Engineer: The target is a bacterial acyl-CoA hydrolase: MTNRLIRPVEIYLNTPPPDPDTPRPVRDSQVTFADLAEPQSQNVAGTLFGGVLLGFIDRAAAFCAMKHAGRPVVTKSFDEVEFNEPIYIGELVIAHASVNFTGQTSMEIGVKVFAQNPITGVERHTNTCYATFVALDDKGRPARVPGIIPETADEKRRNEAGRQRREERLNRSRKRTRG

The starting design is a 94-residue minibinder: SVEEEAAEVIDEIEAYAREFEELGVSAQAFALALARQFGPNASLRPDEDGNLVLDILKENDDGSETTFVVRAAPDGEVEISALGRTRTLRMRPN

Predicted starting complex, target first:
């Protein structure tokens, strides 16, 4: 057995995964992450580096995906993100993550990002991002995930939009493969 | 030696990239997954060409420190480098 530098996190050793044949409400896995935009993370203009923000978004999305799947996950793909709306040092960065759509072993997570003035509480929406995760079994192979139950109009809309984005991703993949 | 340690780390990052590629993971998603695994020892940034660049700091056995750089292109190219060594491999595009 090799001593690997990089290892899967063993978060779920003592918890059985949910039954993949029983869909779960979207609200059961929703999460909110918040972090302060700190000086060591700034660019020369006094705003948060895009790579720091992307890492924060990925962590929030991964946690949401793990809550839904009840299993470790890997980020499969991340739709391109433009960081046109600056986040200033001293602001609170808030990410709301929710499952938009599920395949057999995959989940599209939507993340809405806000910047909040920590003194006044005034918020502004800066980005919406989409990432696809794959759940893993105890041997690191793709594992089935439950479906979702969208309950609100927004969740139903995001579910349909997520389905459409998955189709677009599949079409791009087939085009590259066939040449 | 520090060079041998770096070569082993590059080999292990490449091995992970190949495992993740088999799962359908894109080059840039791989960089994100590594950033998550390394935590505070990793920093992640886009570059001017649209690549996602991950710097990983690792302490060597002699107490010195090596920076490993993983550059992940949108088109699927991954470049792993440290101490003048470079390893290039292909993963899924975005």
């Amino acid at each position: 057995m090799t001593n690997r530098l990089i290892r899967p996190v063993e978060i779920y050793l003592n918890t059985p995964p949910p039954d993949p044949d029983t869909p779960r409400p979207v609200r059961d896995s929703q999460v909110t992450f918040a972090d302060l935009a700190e000086p060591q993370s700034q660019n020369v203009a006094g705003t948060l580096f895009g790579g720091v923000l992307l890492g924060f978004i990925d962590r929030a999305a991964a946690f949401c995906a793990m809550k839904h799947a009840g299993r470790p996950v890997v980020t499969k793909s991340f739709d391109e993100v433009e960081f046109n709306e600056p986040i200033y040092i001293g602001e609170l960065v808030i990410a709301h993550a929710s499952v938009n759509f599920t395949g057999q072993t995959s989940m599209e997570i939507g993340v809405k990002v806000f910047a909040q003035n920590p003194i006044t509480g005034v918020e502004r929406h800066t980005n919406t991002c989409y990432a696809t995760f794959v759940a893993l079994d105890d041997k690191g192979r793709p594992a089935r995930v439950p479906g979702i139950i969208p309950e609100t109009a927004d969740e139903k809309r995001r579910n349909e939009a997520g389905r459409q984005r998955r189709e677009e991703r599949l079409n791009r993949s087939r085009k590259r493969t066939r040449g | 030696s520090v060079e041998e340690e770096a070569a082993e780390v590059i080999d292990e990052i490449e091995a992970y990239a190949r495992e993740f590629e088999e799962l359908g993971v894109s080059a840039q998603a791989f960089a994100l997954a590594l950033a998550r695994q390394f935590g505070p020892n990793a920093s992640l940034r886009p570059d001017e060409d649209g690549n996602l660049v991950l710097d990983i700091l690792k302490e060597n056995d002699d107490g010195s420190e090596t920076t490993f750089v993983v550059r992940a292109a949108p088109d699927g190219e991954v470049e792993i480098s440290a101490l003048g060594r470079t390893r290039t491999l292909r993963m899924r595009p975005n």

How does it sit?

Analyst: The structures and every effect on binding here are computed predictions, not measurements. On the binder's first helix, Glu12 and Glu19 form salt bridges with target Arg4, while Phe20 rests on target Val74. In the following loop, Ser26 pairs its backbone with that of target Lys76. From the second helix, Leu32 lies against target Leu54, Asp58 and Phe78, and Arg36 forms a salt bridge with that same aspartate.

Engineer: The first step is P46M, in the binder's first strand. What happens?

Analyst: Predicted binding is improved, making this the running best. Proline lay against target Gly50. Methionine instead meets target Thr47 and hydrogen-bonds to it through the backbone, and the pose shifts. Removing proline frees a backbone NH and loosens the strand, which may allow a better fit.

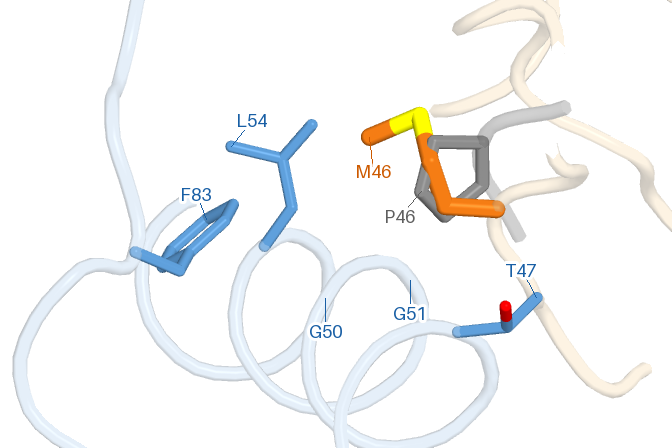
P46M near target Thr47, Gly50 and Gly51, with the old side chain gray, the new one orange and target residues blue. Throughout, dashed lines are the polar contacts of just the one model drawn; the text goes by what most predictions agree on, which may be fewer bonds.

Engineer: What about F20L, in the first helix?

Analyst: The modelled interaction gets stronger, and the mutation is kept. In the running best, phenylalanine touched target Leu5, Ile6 and Val74; leucine retains only Val74. Binder Glu12 gains a hydrogen bond to the backbone of target Leu5, though Met46 loses one to target Thr47. The smaller hydrophobic side chain may settle more easily, but the contacts alone don't explain the gain.

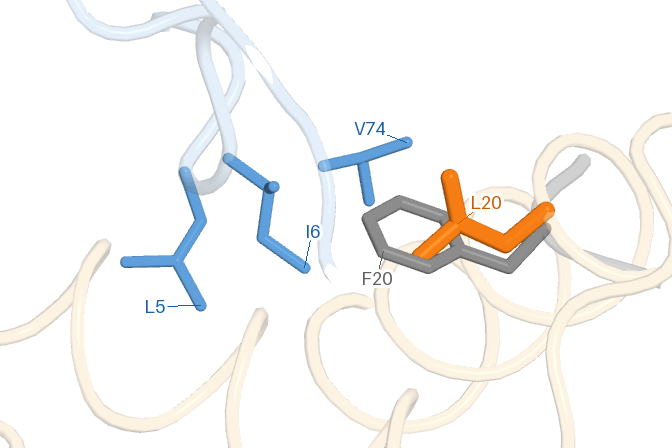
F20L beside target Leu5, Ile6 and Val74.

Engineer: And E19L in the first helix, with L44V and R45H in the first strand?

Analyst: That is a poorer predicted binder, so it is set aside. Position 19 gives up its charge and a marginal contact with target Arg4. Val44 sits against target Gly51, which leucine only grazed, and position 45 stays peripheral. The lost charge could matter, but the three effects can't be separated.

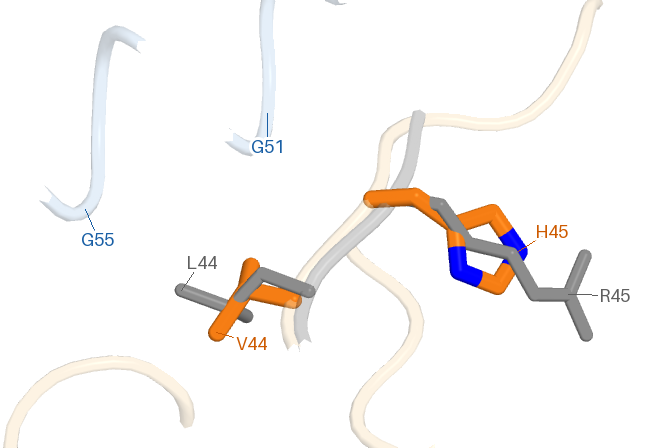
L44V and R45H with target Gly51 and Gly55.

Engineer: What does R36W do in the second helix?

Analyst: It is predicted to destabilize the complex severely. Arginine paired with target Asp58, hydrogen-bonded to Thr75 and leaned on Ala62. With tryptophan, the binder cannot be placed reliably. A rigid, neutral ring probably cannot stand in for a flexible, charged side chain.

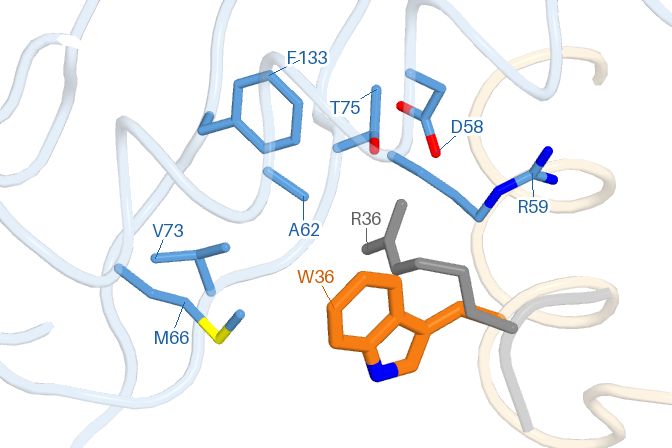
R36W among target Asp58, Ala62, Met66 and Thr75.

Engineer: And R36N at the same position?

Analyst: Predicted binding is reduced, though less drastically. Asparagine still hydrogen-bonds to target Asp58, but the salt bridge and the contacts with target Ala62 and Thr75 are gone. A short polar group seems to do only part of the job, so Arg36 stays.

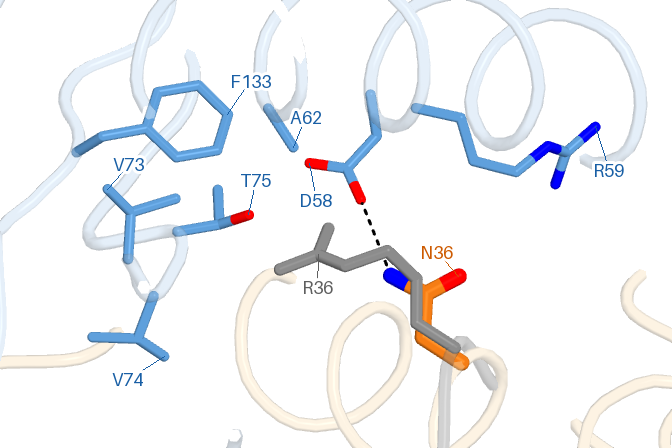
R36N with target Asp58, Ala62 and Thr75.

Engineer: How about E19Y in the first helix, plus A29N and L32N in the second?

Analyst: Together they are predicted to be very harmful, and no dependable pose emerges. Ala29 fitted against target Thr75 and Lys76, Leu32 covered target Leu54 and Phe78, and Glu19 only skimmed target Arg4. A polar amide would plausibly suit Leu32's greasy patch badly, but this step isolates no single cause.

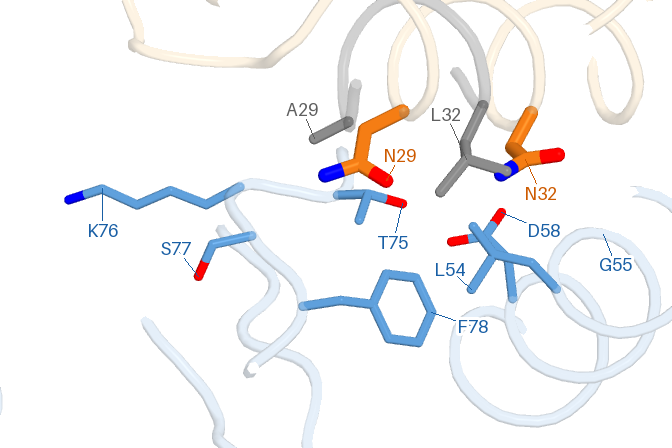
A29N and L32N near target Leu54, Thr75, Lys76 and Phe78.

Engineer: What follows from L44K, in the first strand?

Analyst: The modelled interaction gets much weaker. Leucine lightly brushed target Gly51, Val52 and Gly55. Lysine presses against Gly55 and brings its positive charge near target Arg59, while binder Leu52 loses touch with target Leu54. Charge repulsion is the likely problem, and Leu44 remains.

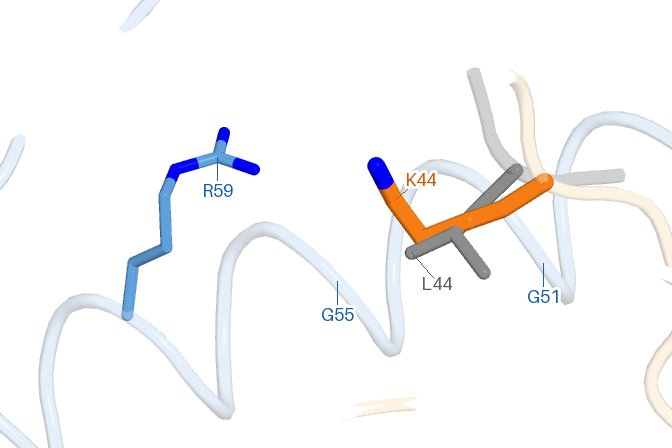
L44K beside target Gly51, Gly55 and Arg59.

Engineer: And Y16L, in the first helix?

Analyst: Predicted binding is essentially unchanged. Tyrosine touched target Ile6, and leucine reaches both Leu5 and Ile6. A hydrogen bond to the backbone of target Leu5 passes from binder Glu12 to Gln37. The aromatic ring looks dispensable, but with no clear gain, the running best keeps Tyr16.

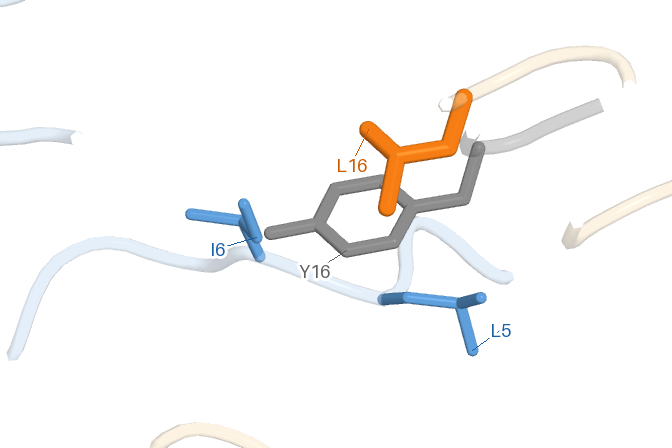
Y16L with target Leu5 and Ile6.

Engineer: Back in the second helix, how does R36L fare?

Analyst: It gives a far poorer predicted binder, with no trustworthy placement on the target. Leucine's side chain can supply neither the salt bridge to target Asp58 nor the hydrogen bond to Thr75, which probably explains the drop.

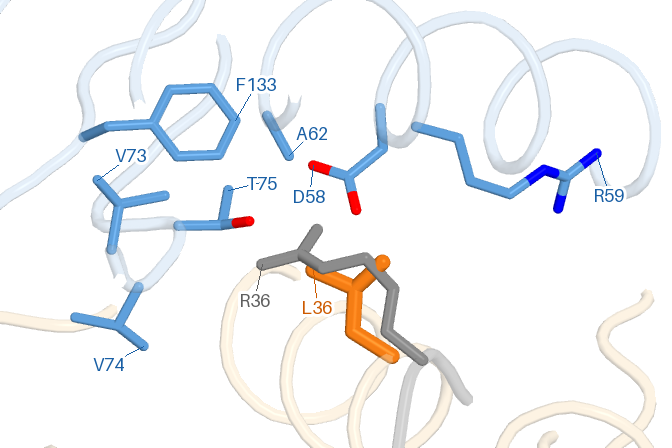
R36L near target Asp58, Ala62 and Thr75.

Engineer: What about S26T, in the loop between the helices?

Analyst: This mutation is predicted to stabilize the complex, and it joins the running best. Threonine preserves the backbone hydrogen bond with target Lys76 and adds contact with Ser77. Binder Gln28 also reaches target Leu54. The extra methyl group may fill a little space and steady the loop against the target's strand.

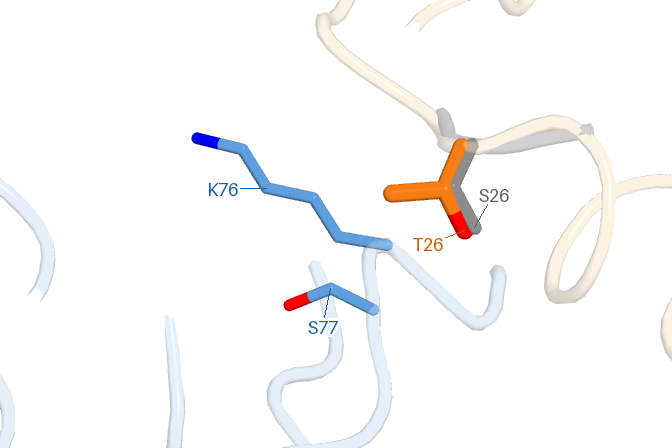
S26T alongside target Lys76 and Ser77.

Engineer: Suppose L20A, V25R and L32V come together, across both helices and that loop?

Analyst: Predicted binding is sharply reduced, and the pose becomes uncertain. Leu20 covered target Val74, Val25 lay against target Lys76, and Leu32 reached target Leu54, Asp58 and Phe78. Shortening the leucines may leave gaps, and arginine may be repelled by Lys76, but any of them could be responsible. None is carried forward.

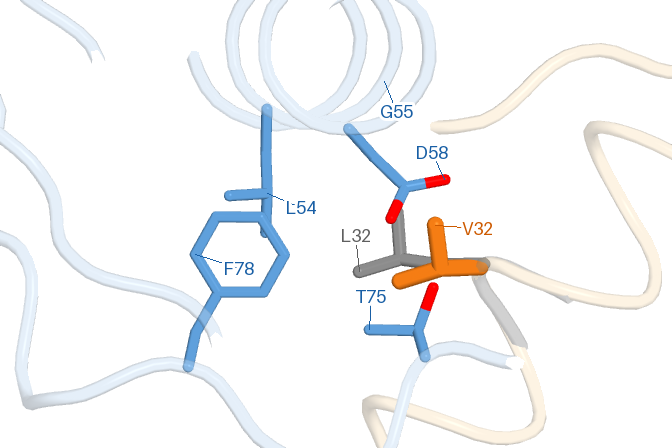
L32V, laid onto the earlier design's pose, with target Leu54, Asp58 and Phe78.

Engineer: And Q37L in the second helix, with M46P and N51D in the first and second strands?

Analyst: The modelled interaction becomes far weaker, so the set is dropped. Leu37 touches target Ile6 as glutamine did, and position 51 has no lasting contact either way. Pro46 rests on target Phe49 and Gly50, whereas methionine by now only grazed Gly50 and Gly51. Binder Gln28 and Phe38 lose target Leu54 and Leu5, respectively. Restoring proline may contribute, given the first step, but the contacts don't account for so large a loss.

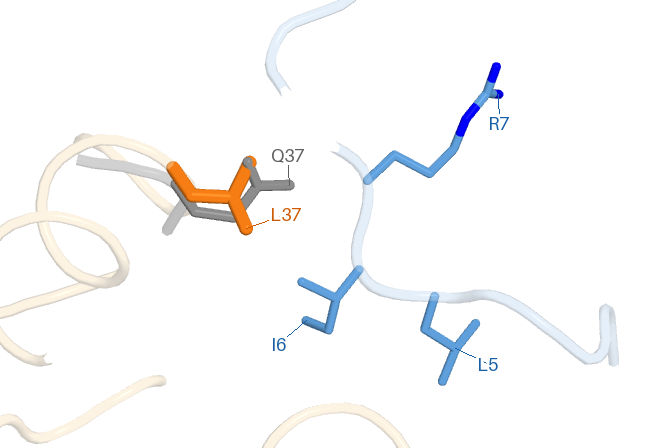
Q37L beside target Leu5, Ile6 and Arg7.

Engineer: What does R36L do now that the binder carries Thr26?

Analyst: Again it is predicted to be very harmful. This time there is a pose to read: leucine keeps arginine's contacts with target Arg59 and Ala62 but loses the bonds to Asp58 and Thr75. That suggests packing alone is not enough here.

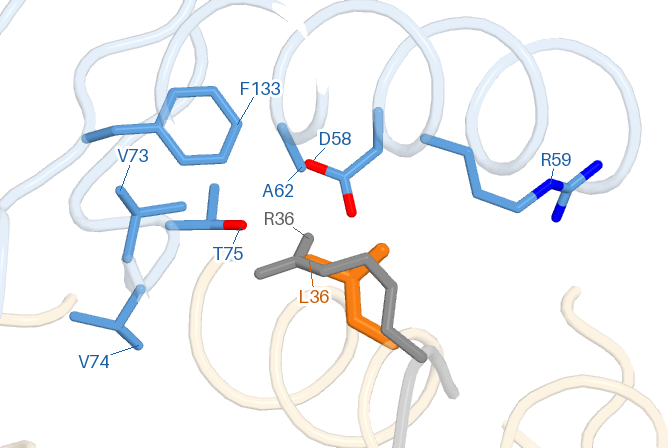
R36L among target Asp58, Arg59, Ala62 and Thr75.

Engineer: And A29N by itself, in the second helix?

Analyst: It is predicted to destabilize the complex greatly, leaving no reliable pose. Alanine's methyl group sat against target Thr75 and Lys76, where there is probably no room for an amide. This mutation could have been enough to undo the earlier combination containing it, though that doesn't clear its partners.

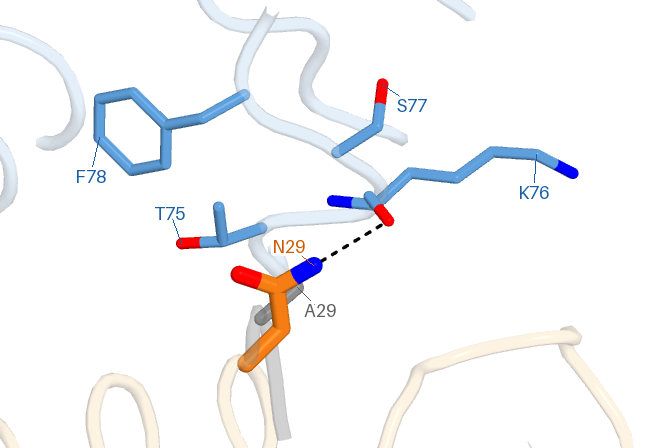
A29N near target Thr75, Lys76 and Ser77.

Engineer: What about I13L in the first helix, with A29G and A33T in the second?

Analyst: The result is a better predicted binder and becomes the running best. Leu13 reaches target Ile6, where isoleucine had no consistent contact. Gly29 eases away from target Thr75 and Lys76. Ala33 hardly met target Val74, but threonine rests on it and hydrogen-bonds to the backbone of Thr75. Binder Arg36 also gains a hydrogen bond to the backbone of target Val73. Trimming one position while enlarging another a turn away may seat the helix better, though the credit belongs to all three as a group.

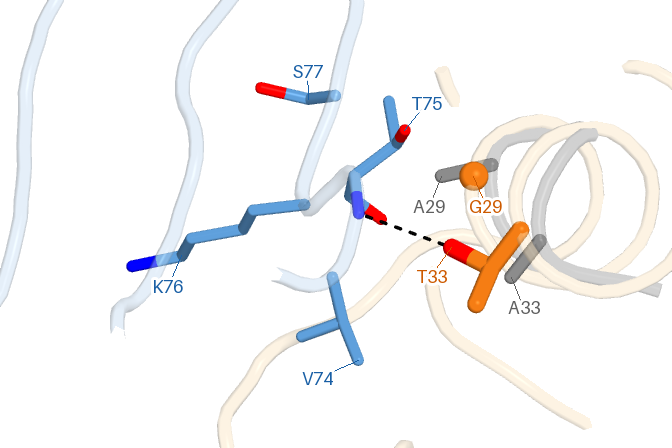
A29G and A33T with target Val74, Thr75 and Lys76.

Engineer: Which design is best overall?

Analyst: The one carrying I13L, F20L, S26T, A29G, A33T and P46M, a far better predicted binder than the start: SVEEEAAEVIDELEAYARELEELGVTAQGFALTLARQFGPNASLRMDEDGNLVLDILKENDDGSETTFVVRAAPDGEVEISALGRTRTLRMRPN

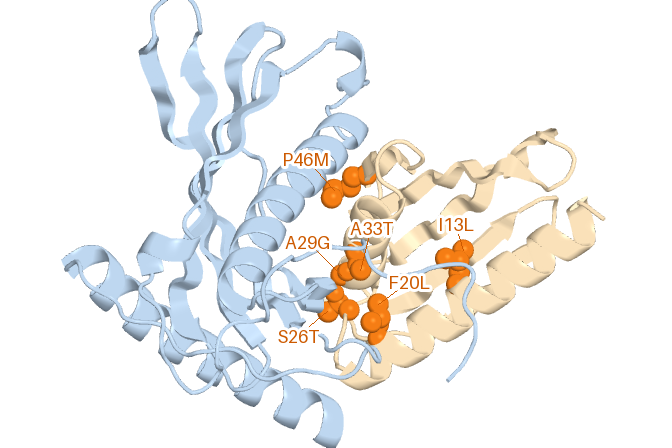
The whole final complex, with the target pale blue, the binder pale orange and side chains that differ from the start as orange spheres.

Engineer: So what does this target want from a binder?

Analyst: The predictions favor arginine at binder position 36, linking target Asp58 and Thr75. Along the target strand from Val74 to Ser77, they favor modest side chains: leucine at 20, threonine at 26 and a tiny residue at 29. Threonine at 33 and leucine at 13 look useful, but only as part of a combination. Binder Leu32 covers target Leu54 and Phe78, though it is never changed alone, and methionine is preferred to proline at 46. The things to avoid are losing the charge at 36, adding bulk at 29, and placing a positive charge at 44, next to target Arg59.